User: What is the target, and where does the binder sit on it?

Advisor: The target is the bacterial toxin YoeB. A three-helix, 76-residue minibinder covers a mostly helical surface, plus nearby loops and a strand. The structures and every change in binding are computed, not measured.

User: Here are the starting sequences. All edits are to the binder.

Target: MWRIQESPEVYFELIESPELVQKKYIIWKDLVKQSGPFLPGKGWSTEKLSGPLQGFYSARLNKKWRVIFEFSGKVKIVGVRSVTPHLYSKVSRKI

Binder: EEEEEEEEEEDEDLASFDNFLAAALNGTADDDDDDEDRAQKAEIAAFLRSNGASRLRREYRELRRKLRALKKKRKA

The two are predicted to dock like this:
Amino acid sequence: MWRIQESPEVYFELIESPELVQKKYIIWKDLVKQSGPFLPGKGWSTEKLSGPLQGFYSARLNKKWRVIFEFSGKVKIVGVRSVTPHLYSKVSRKI
Amino acid sequence: EEEEEEEEEEDEDLASFDNFLAAALNGTADDDDDDEDRAQKAEIAAFLRSNGASRLRREYRELRRKLRALKKKRKA
Repeated sequence: MWRIQESPEVYFELIESPELVQKKYIIWKDLVKQSGPFLPGKGWSTEKLSGPLQGFYSARLNKKWRVIFEFSGKVKIVGVRSVTPHLYSKVSRKI
Repeated sequence: EEEEEEEEEEDEDLASFDNFLAAALNGTADDDDDDEDRAQKAEIAAFLRSNGASRLRREYRELRRKLRALKKKRKA
């Protein structure tokens, strides 16, 4: 029984995302509400982030898109900060 | 006339979502799926068997409606 709060920018990022990502995001949110932010399946690949994003976590929606979030286990709230295809600039521009 | 188009778009959204959920329930793989995608589909199927699809369907429709509304505001 977790609650999700979303930063306003998330909706503007979702506008730019594929429909498949939007579908998976809806499902990810309901799984997190039921089970908390550390989902047991390896499909979501929840990771603790470091460097500039220290204190945040990422979950996998598809090969490119991630949900960036933080949470408090004390009050059982997950704060979604971003939904983005460009975590840590992993995409290399090769021409 | 514009209201009918919006209802048709929402119906299409729900049909697309239902197809995605059905693919997960049937274990249908896409050619592009990797191991993580298949694991997600299995977890989605388990969730659906325990909880049904009604809330997910409603939330997806609400999201699509919200995104379309935001797009219209940016165009105006």

Classify D34Q/Q40F/E43Y as affinity-enhancing, affinity-reducing or neutral.

Advisor: Strongly affinity-reducing, by prediction. Binder Q40, in helix 2, hydrogen-bonds to target K24 and the backbone of G43, R60 and L61; phenylalanine can only pack. Q34 loses the salt bridge to target R60, and Y43 trades a hydrogen bond with target W44 for one with D30. The starting design remains the current lead.

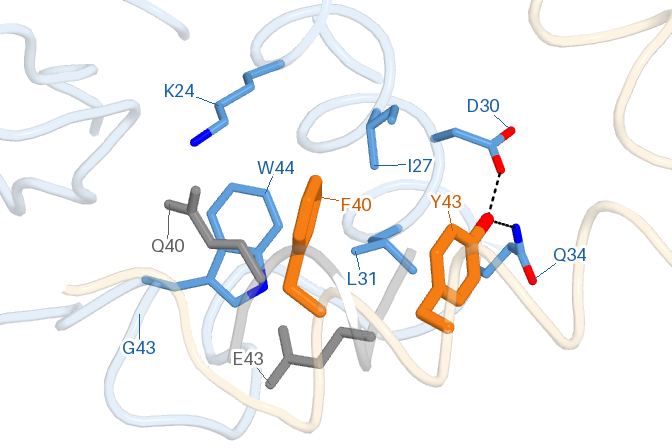
Q40F and E43Y near target K24, D30 and W44, with old side chains gray, new ones orange and target residues blue. Dashes in these pictures mark polar contacts in a single prediction; the text counts only contacts that most of the models share.

User: How does F20L/R64K/K71L affect recognition of the target?

Advisor: Predicted recognition looks essentially the same. In helix 1, the smaller leucine keeps target K23 but releases L20 and I27. In helix 3, K64 keeps the hydrogen bond to target Q22 without the E19 salt bridge, and L71 still touches target I15. These losses seem tolerable, but the edits aren't kept.

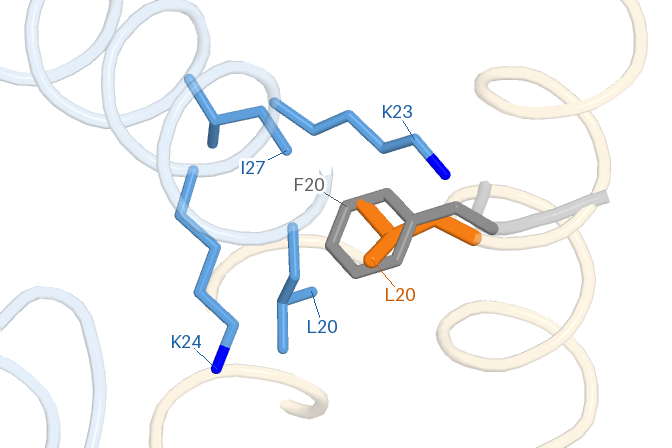
F20L beside target L20, K23 and I27.

User: Does F17Q/E59F improve binding, or is it a liability?

Advisor: It's a large predicted liability. Glutamine gives up the ring's packing against target K23. F59, in helix 3, still touches target I26 but cannot form a salt bridge with K33. Either edit could be responsible.

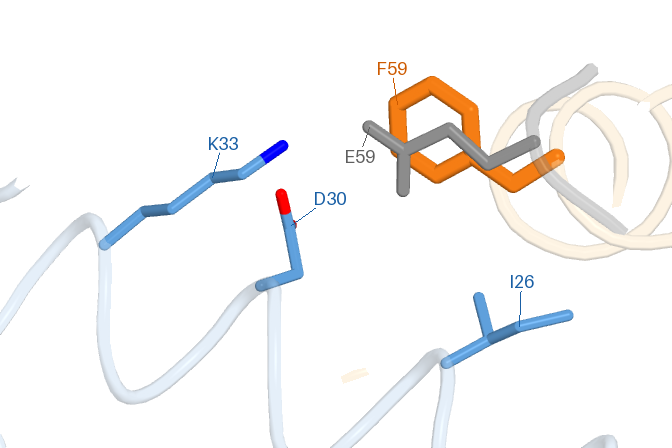
E59F beside target I26, D30 and K33.

User: Give me a call on F20Y/D37G/I44A: keep, cut or indifferent?

Advisor: Cut; modelled binding worsens sharply. Y20 preserves its contacts, so the cost may lie in helix 2. Glycine loses salt bridges to target K24 and R60 and may loosen the helix, while alanine no longer reaches target I27.

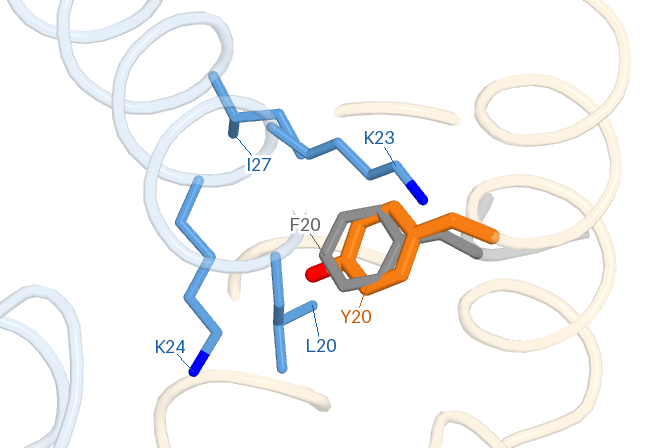
F20Y beside target L20, K23 and I27.

User: How does binding shift, if at all, with F20I/D32S/E43K?

Advisor: It is predicted to shift far downward, and the binder changes position. I20 still packs well, but the loop's backbone hydrogen bond to target K63 disappears with S32, and K43 loses target W44. The movement makes blame hard to assign.

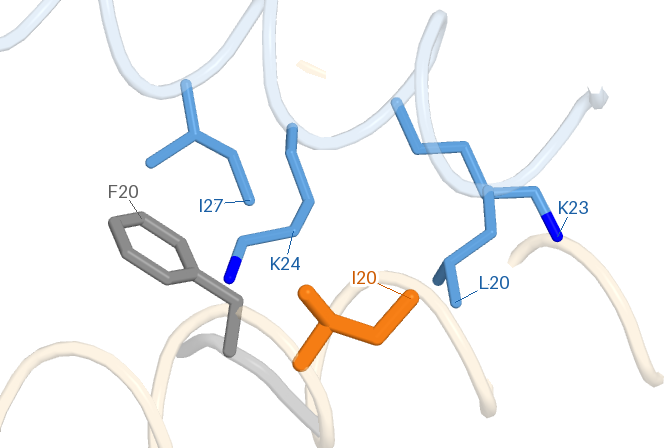
F20I near target L20, K23, K24 and I27, with the old binder overlaid on the new pose.

User: Does L21Y/D37Q/E59K retain less affinity than the current lead?

Advisor: No, predicted affinity is about the same, so the lead stays. Binder position 21 is peripheral, and Q37 exchanges its salt bridges for packing on target K63. K59 pairs with target D30, though it now sits near positive K33. With opposite target charges adjacent, position 59 may accept either sign.

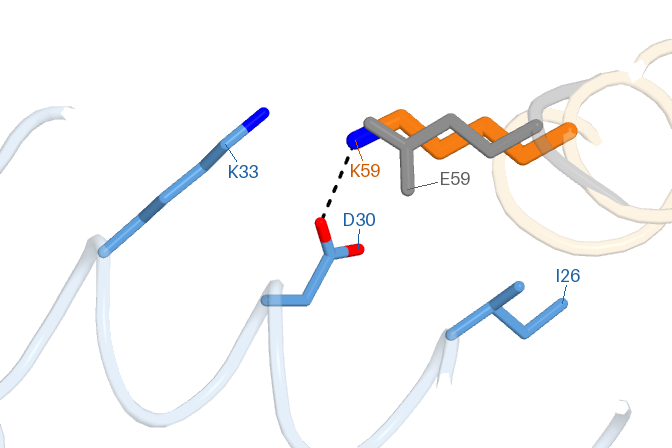
E59K near target D30 and K33.

User: How would you classify Q40L/F47I/L63F?

Advisor: Affinity-reducing in the model. Leucine packs on target K24 and W44 but has none of glutamine's hydrogen bonds. I47, in helix 2, keeps only target L31, losing D30 and Q34. F63, in helix 3, touches more of the target, evidently without making up the difference.

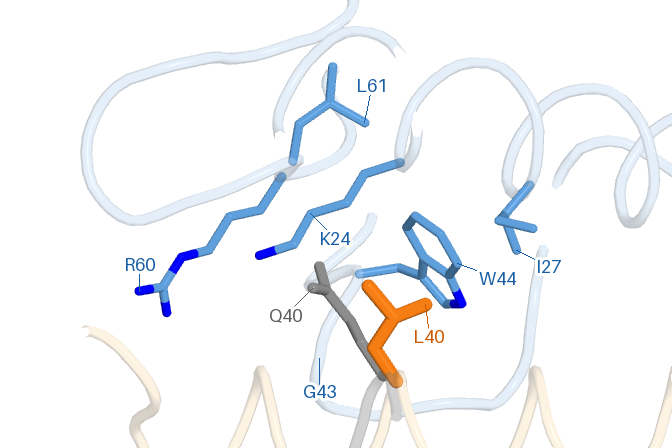
Q40L among target K24, W44, R60 and L61.

User: What does A39Q/N51K do to recognition?

Advisor: It looks essentially unchanged in the prediction, so neither edit is adopted. Q39 gains a hydrogen bond to the backbone of target K42, while K51 loses one to target Q34. These helix 2 changes may cancel, or both may matter little.

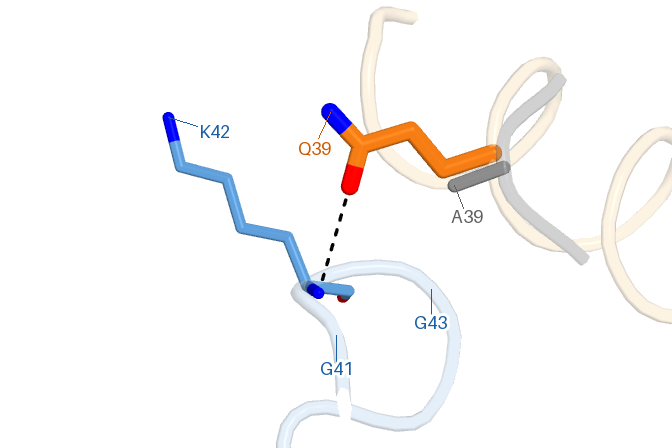
A39Q beside target G41, K42 and G43.

User: Is Q40S/L56F/K71W an improvement or a liability?

Advisor: A predicted liability. Serine keeps the hydrogen bond to target K24 but seems too short to reach the backbone groups glutamine binds. F56, in helix 3, loses target I26, and W71 simply maintains the contact with target I15.

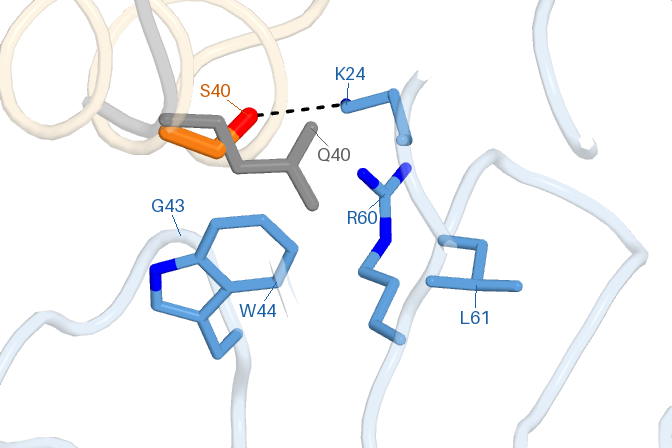
Q40S among target K24, G43, W44 and R60.

User: Keep, cut or indifferent on S16T/Q40Y/L63E?

Advisor: Cut; expected binding falls steeply. T16 loses serine's hydrogen bond to target K23, and Y40 packs without glutamine's hydrogen bonds. E63 gains a salt bridge to target K29, but leaves Y11 and puts a charge against nonpolar I26, probably a poor exchange.

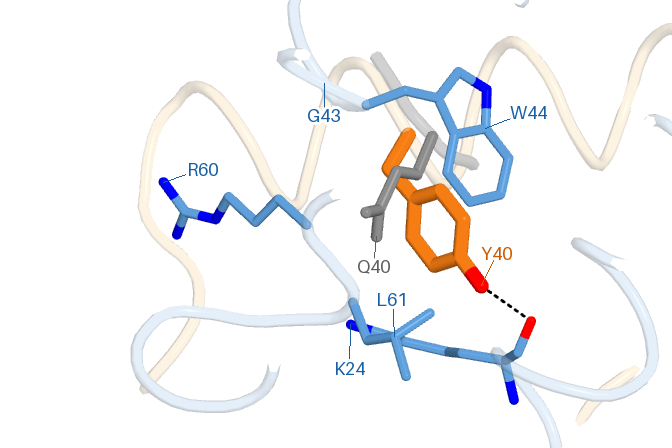
Q40Y among target K24, G43 and W44.

User: Which way does S16D/L56E/Y60A shift binding?

Advisor: Far downward, by prediction. D16 swaps the hydrogen bond to target K23 for a position near the like-charged E19. E56 brings a carboxylate against target I26 and I27, and A60 removes a ring lying across target Q22, K23 and I26. All three plausibly contribute.

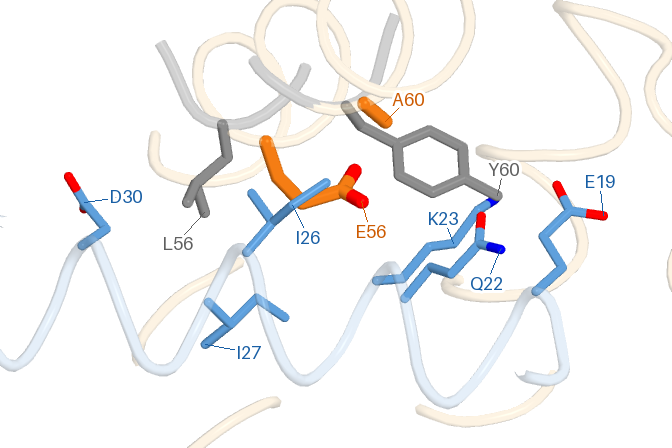
L56E and Y60A near target Q22, K23, I26 and I27.

User: Does S16G/E36I/Q40R hold less affinity than the current lead?

Advisor: Yes, it is predicted to retain less. G16 still bonds to target K23 through its backbone, and I36 preserves the packing on target G43 and R60. Arginine keeps glutamine's backbone hydrogen bonds, but loses the bond to target K24 and brings positive charge near K24 and R60. That repulsion is a likely cost.

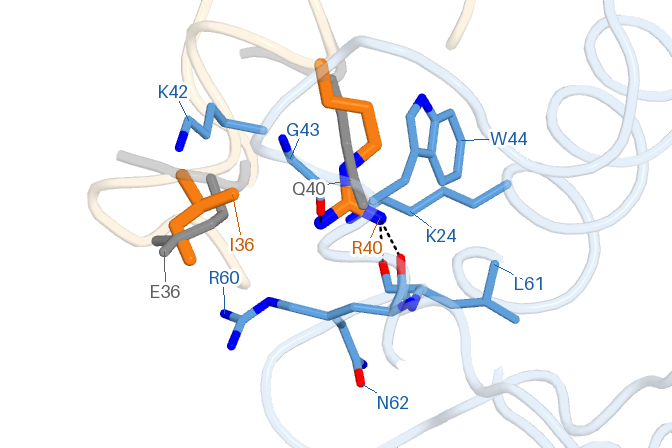
Q40R and E36I near target K24, G43 and R60.

User: Is L63F/L70F affinity-enhancing, affinity-reducing or neutral?

Advisor: Neutral in the model, and not adopted. F63 adds target L14 and Q22 to Y11 and I26, while F70 covers target Y11, F12 and I15 as leucine does. Extra bulk brings no evident gain. This also suggests that the loss with Q40L/F47I/L63F comes from its other edits.

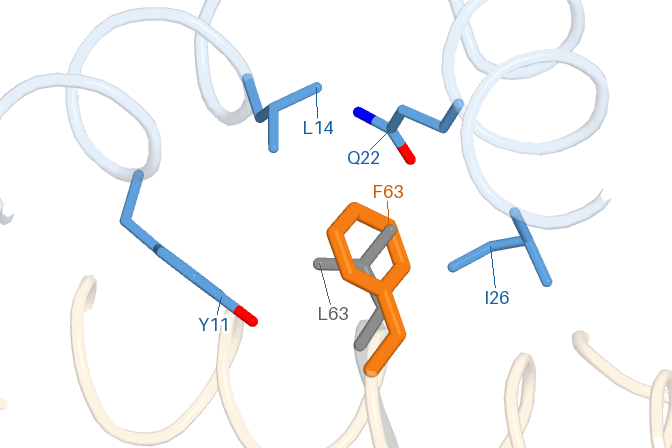
L63F among target Y11, L14, Q22 and I26.

User: How does recognition fare with L63V/R64Y?

Advisor: Predicted recognition suffers badly. V63 keeps target Y11 and I26; Y64 keeps Q22 but loses the E19 salt bridge. K64 loses that bridge too without evident harm, so these contacts don't explain the drop. Weaker packing elsewhere, at binder Q40, L56 and Y60, may contribute.

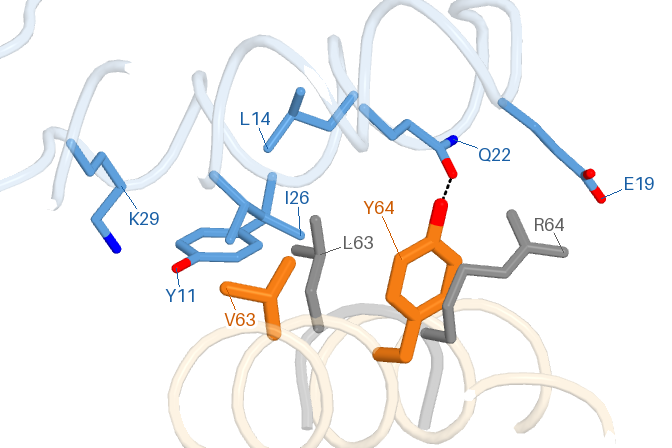
L63V and R64Y near target Y11, E19, Q22 and I26.

User: Does D33Q/E36L help binding or hurt it?

Advisor: Neither; it's predicted to be neutral, and the lead is unchanged. Loop position 33 only grazes target K63 either way. L36 packs on target G43 and R60 as glutamate does, and adds N62, so charge seems dispensable here.

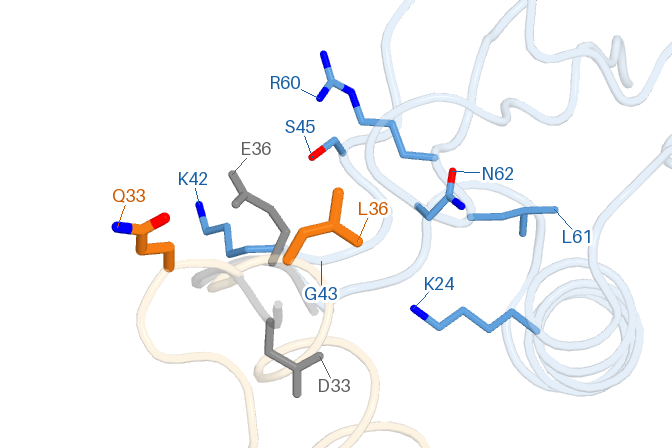
E36L and D33Q near target G43, R60 and N62.

User: What's your call on F47H/K66F/R74M?

Advisor: Keep; predicted binding improves, and this becomes the current lead. Histidine retains a ring against target L31 and adds a hydrogen bond to D30, suiting that partly polar surface. In helix 3, F66 and M74 replace charged residues against target Y11 and F12, plausibly better partners for aromatic rings. No single edit can take the credit.

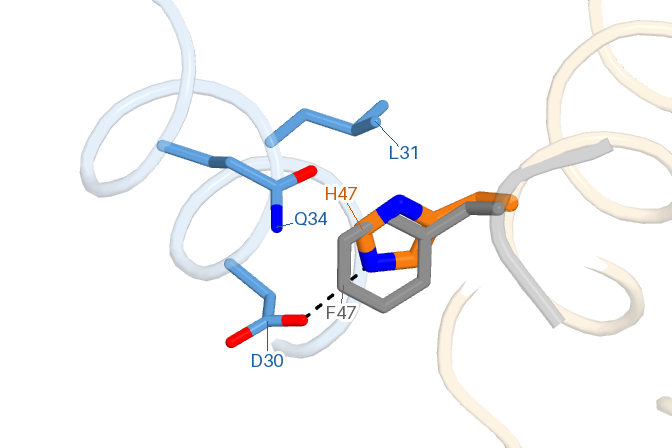
F47H beside target D30, L31 and Q34.

User: Does binding shift with F17L/L63I?

Advisor: Predicted binding barely moves from the new lead, which stays. L17 packs on target K23 as phenylalanine does, and I63 keeps target I26 while regaining Y11. Both positions appear to accept more than one hydrophobic shape.

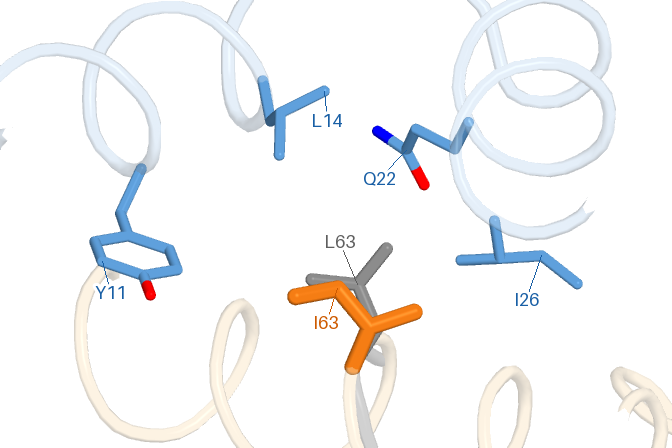
L63I near target Y11 and I26.

User: Does L56I/L70D retain less affinity than the current lead?

Advisor: Yes, less is predicted, so it is dropped. I56 trades target I27 for I26. D70 largely withdraws from target Y11, F12 and I15, and binder L67 loses Y11 too. A short, charged side chain probably suits that hydrophobic patch poorly, though I56 may share the blame.

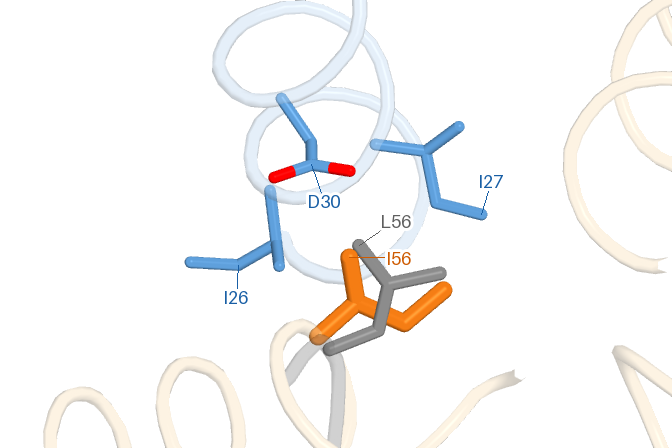
L56I beside target I26, I27 and D30.

User: How do you classify E12R/E43S?

Advisor: Affinity-enhancing by prediction, and both edits join the current lead. Serine keeps the hydrogen bond to target W44 and also packs against it, as binder I44 now does. The smaller residue may allow a closer fit. Binder position 12 makes no lasting contact before or after, though an indirect charge effect remains possible.

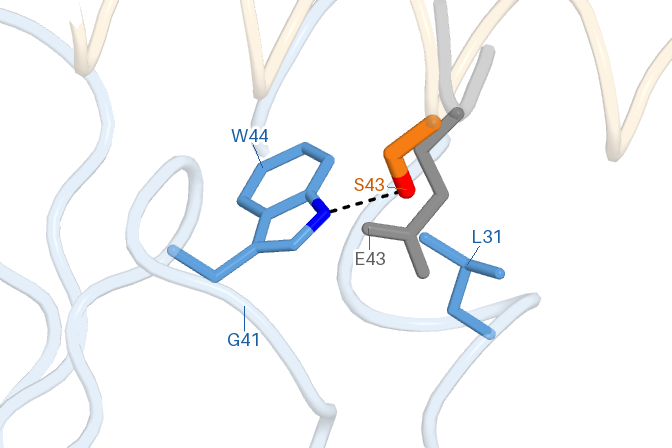
E43S near target L31, G41 and W44.

User: Which design is best overall?

Advisor: The one carrying E12R/E43S/F47H/K66F/R74M. Its predicted binding is far better than the starting design's, and its interface is modelled with confidence.

Final binder: EEEEEEEEEEDRDLASFDNFLAAALNGTADDDDDDEDRAQKASIAAHLRSNGASRLRREYRELRRFLRALKKKMKA

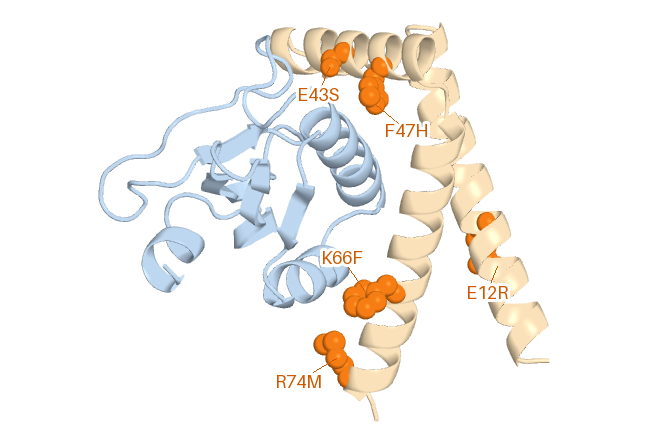
The final complex, with the target pale blue, the binder pale orange and changed side chains as orange spheres.

User: What does this target want from a binder?

Advisor: In helix 2, the predictions favor glutamine at 40, a neutral side chain that bonds to both target K24 and the backbone of G43, R60 and L61. Every design replacing it fares worse, though always alongside other edits. They also favor serine at 43, bonded to target W44, isoleucine at 44 against target I27, and histidine at 47 between target D30 and L31.

In helices 1 and 3, they favor keeping binder S16 bonded to target K23, and binder L56 and Y60 packed around target I26. Hydrophobic residues at binder 63, 66, 67, 70 and 74 suit target I26 and the Y11, F12 and I15 patch. Leucine, isoleucine and phenylalanine all seem acceptable at 63.

The predictions argue against acidic residues at binder 56, 63 and 70, positive charge at 40, losing the bond to target W44, and trimming binder I44 or Y60 to alanine. Extra contacts alone are no guarantee of better predicted binding.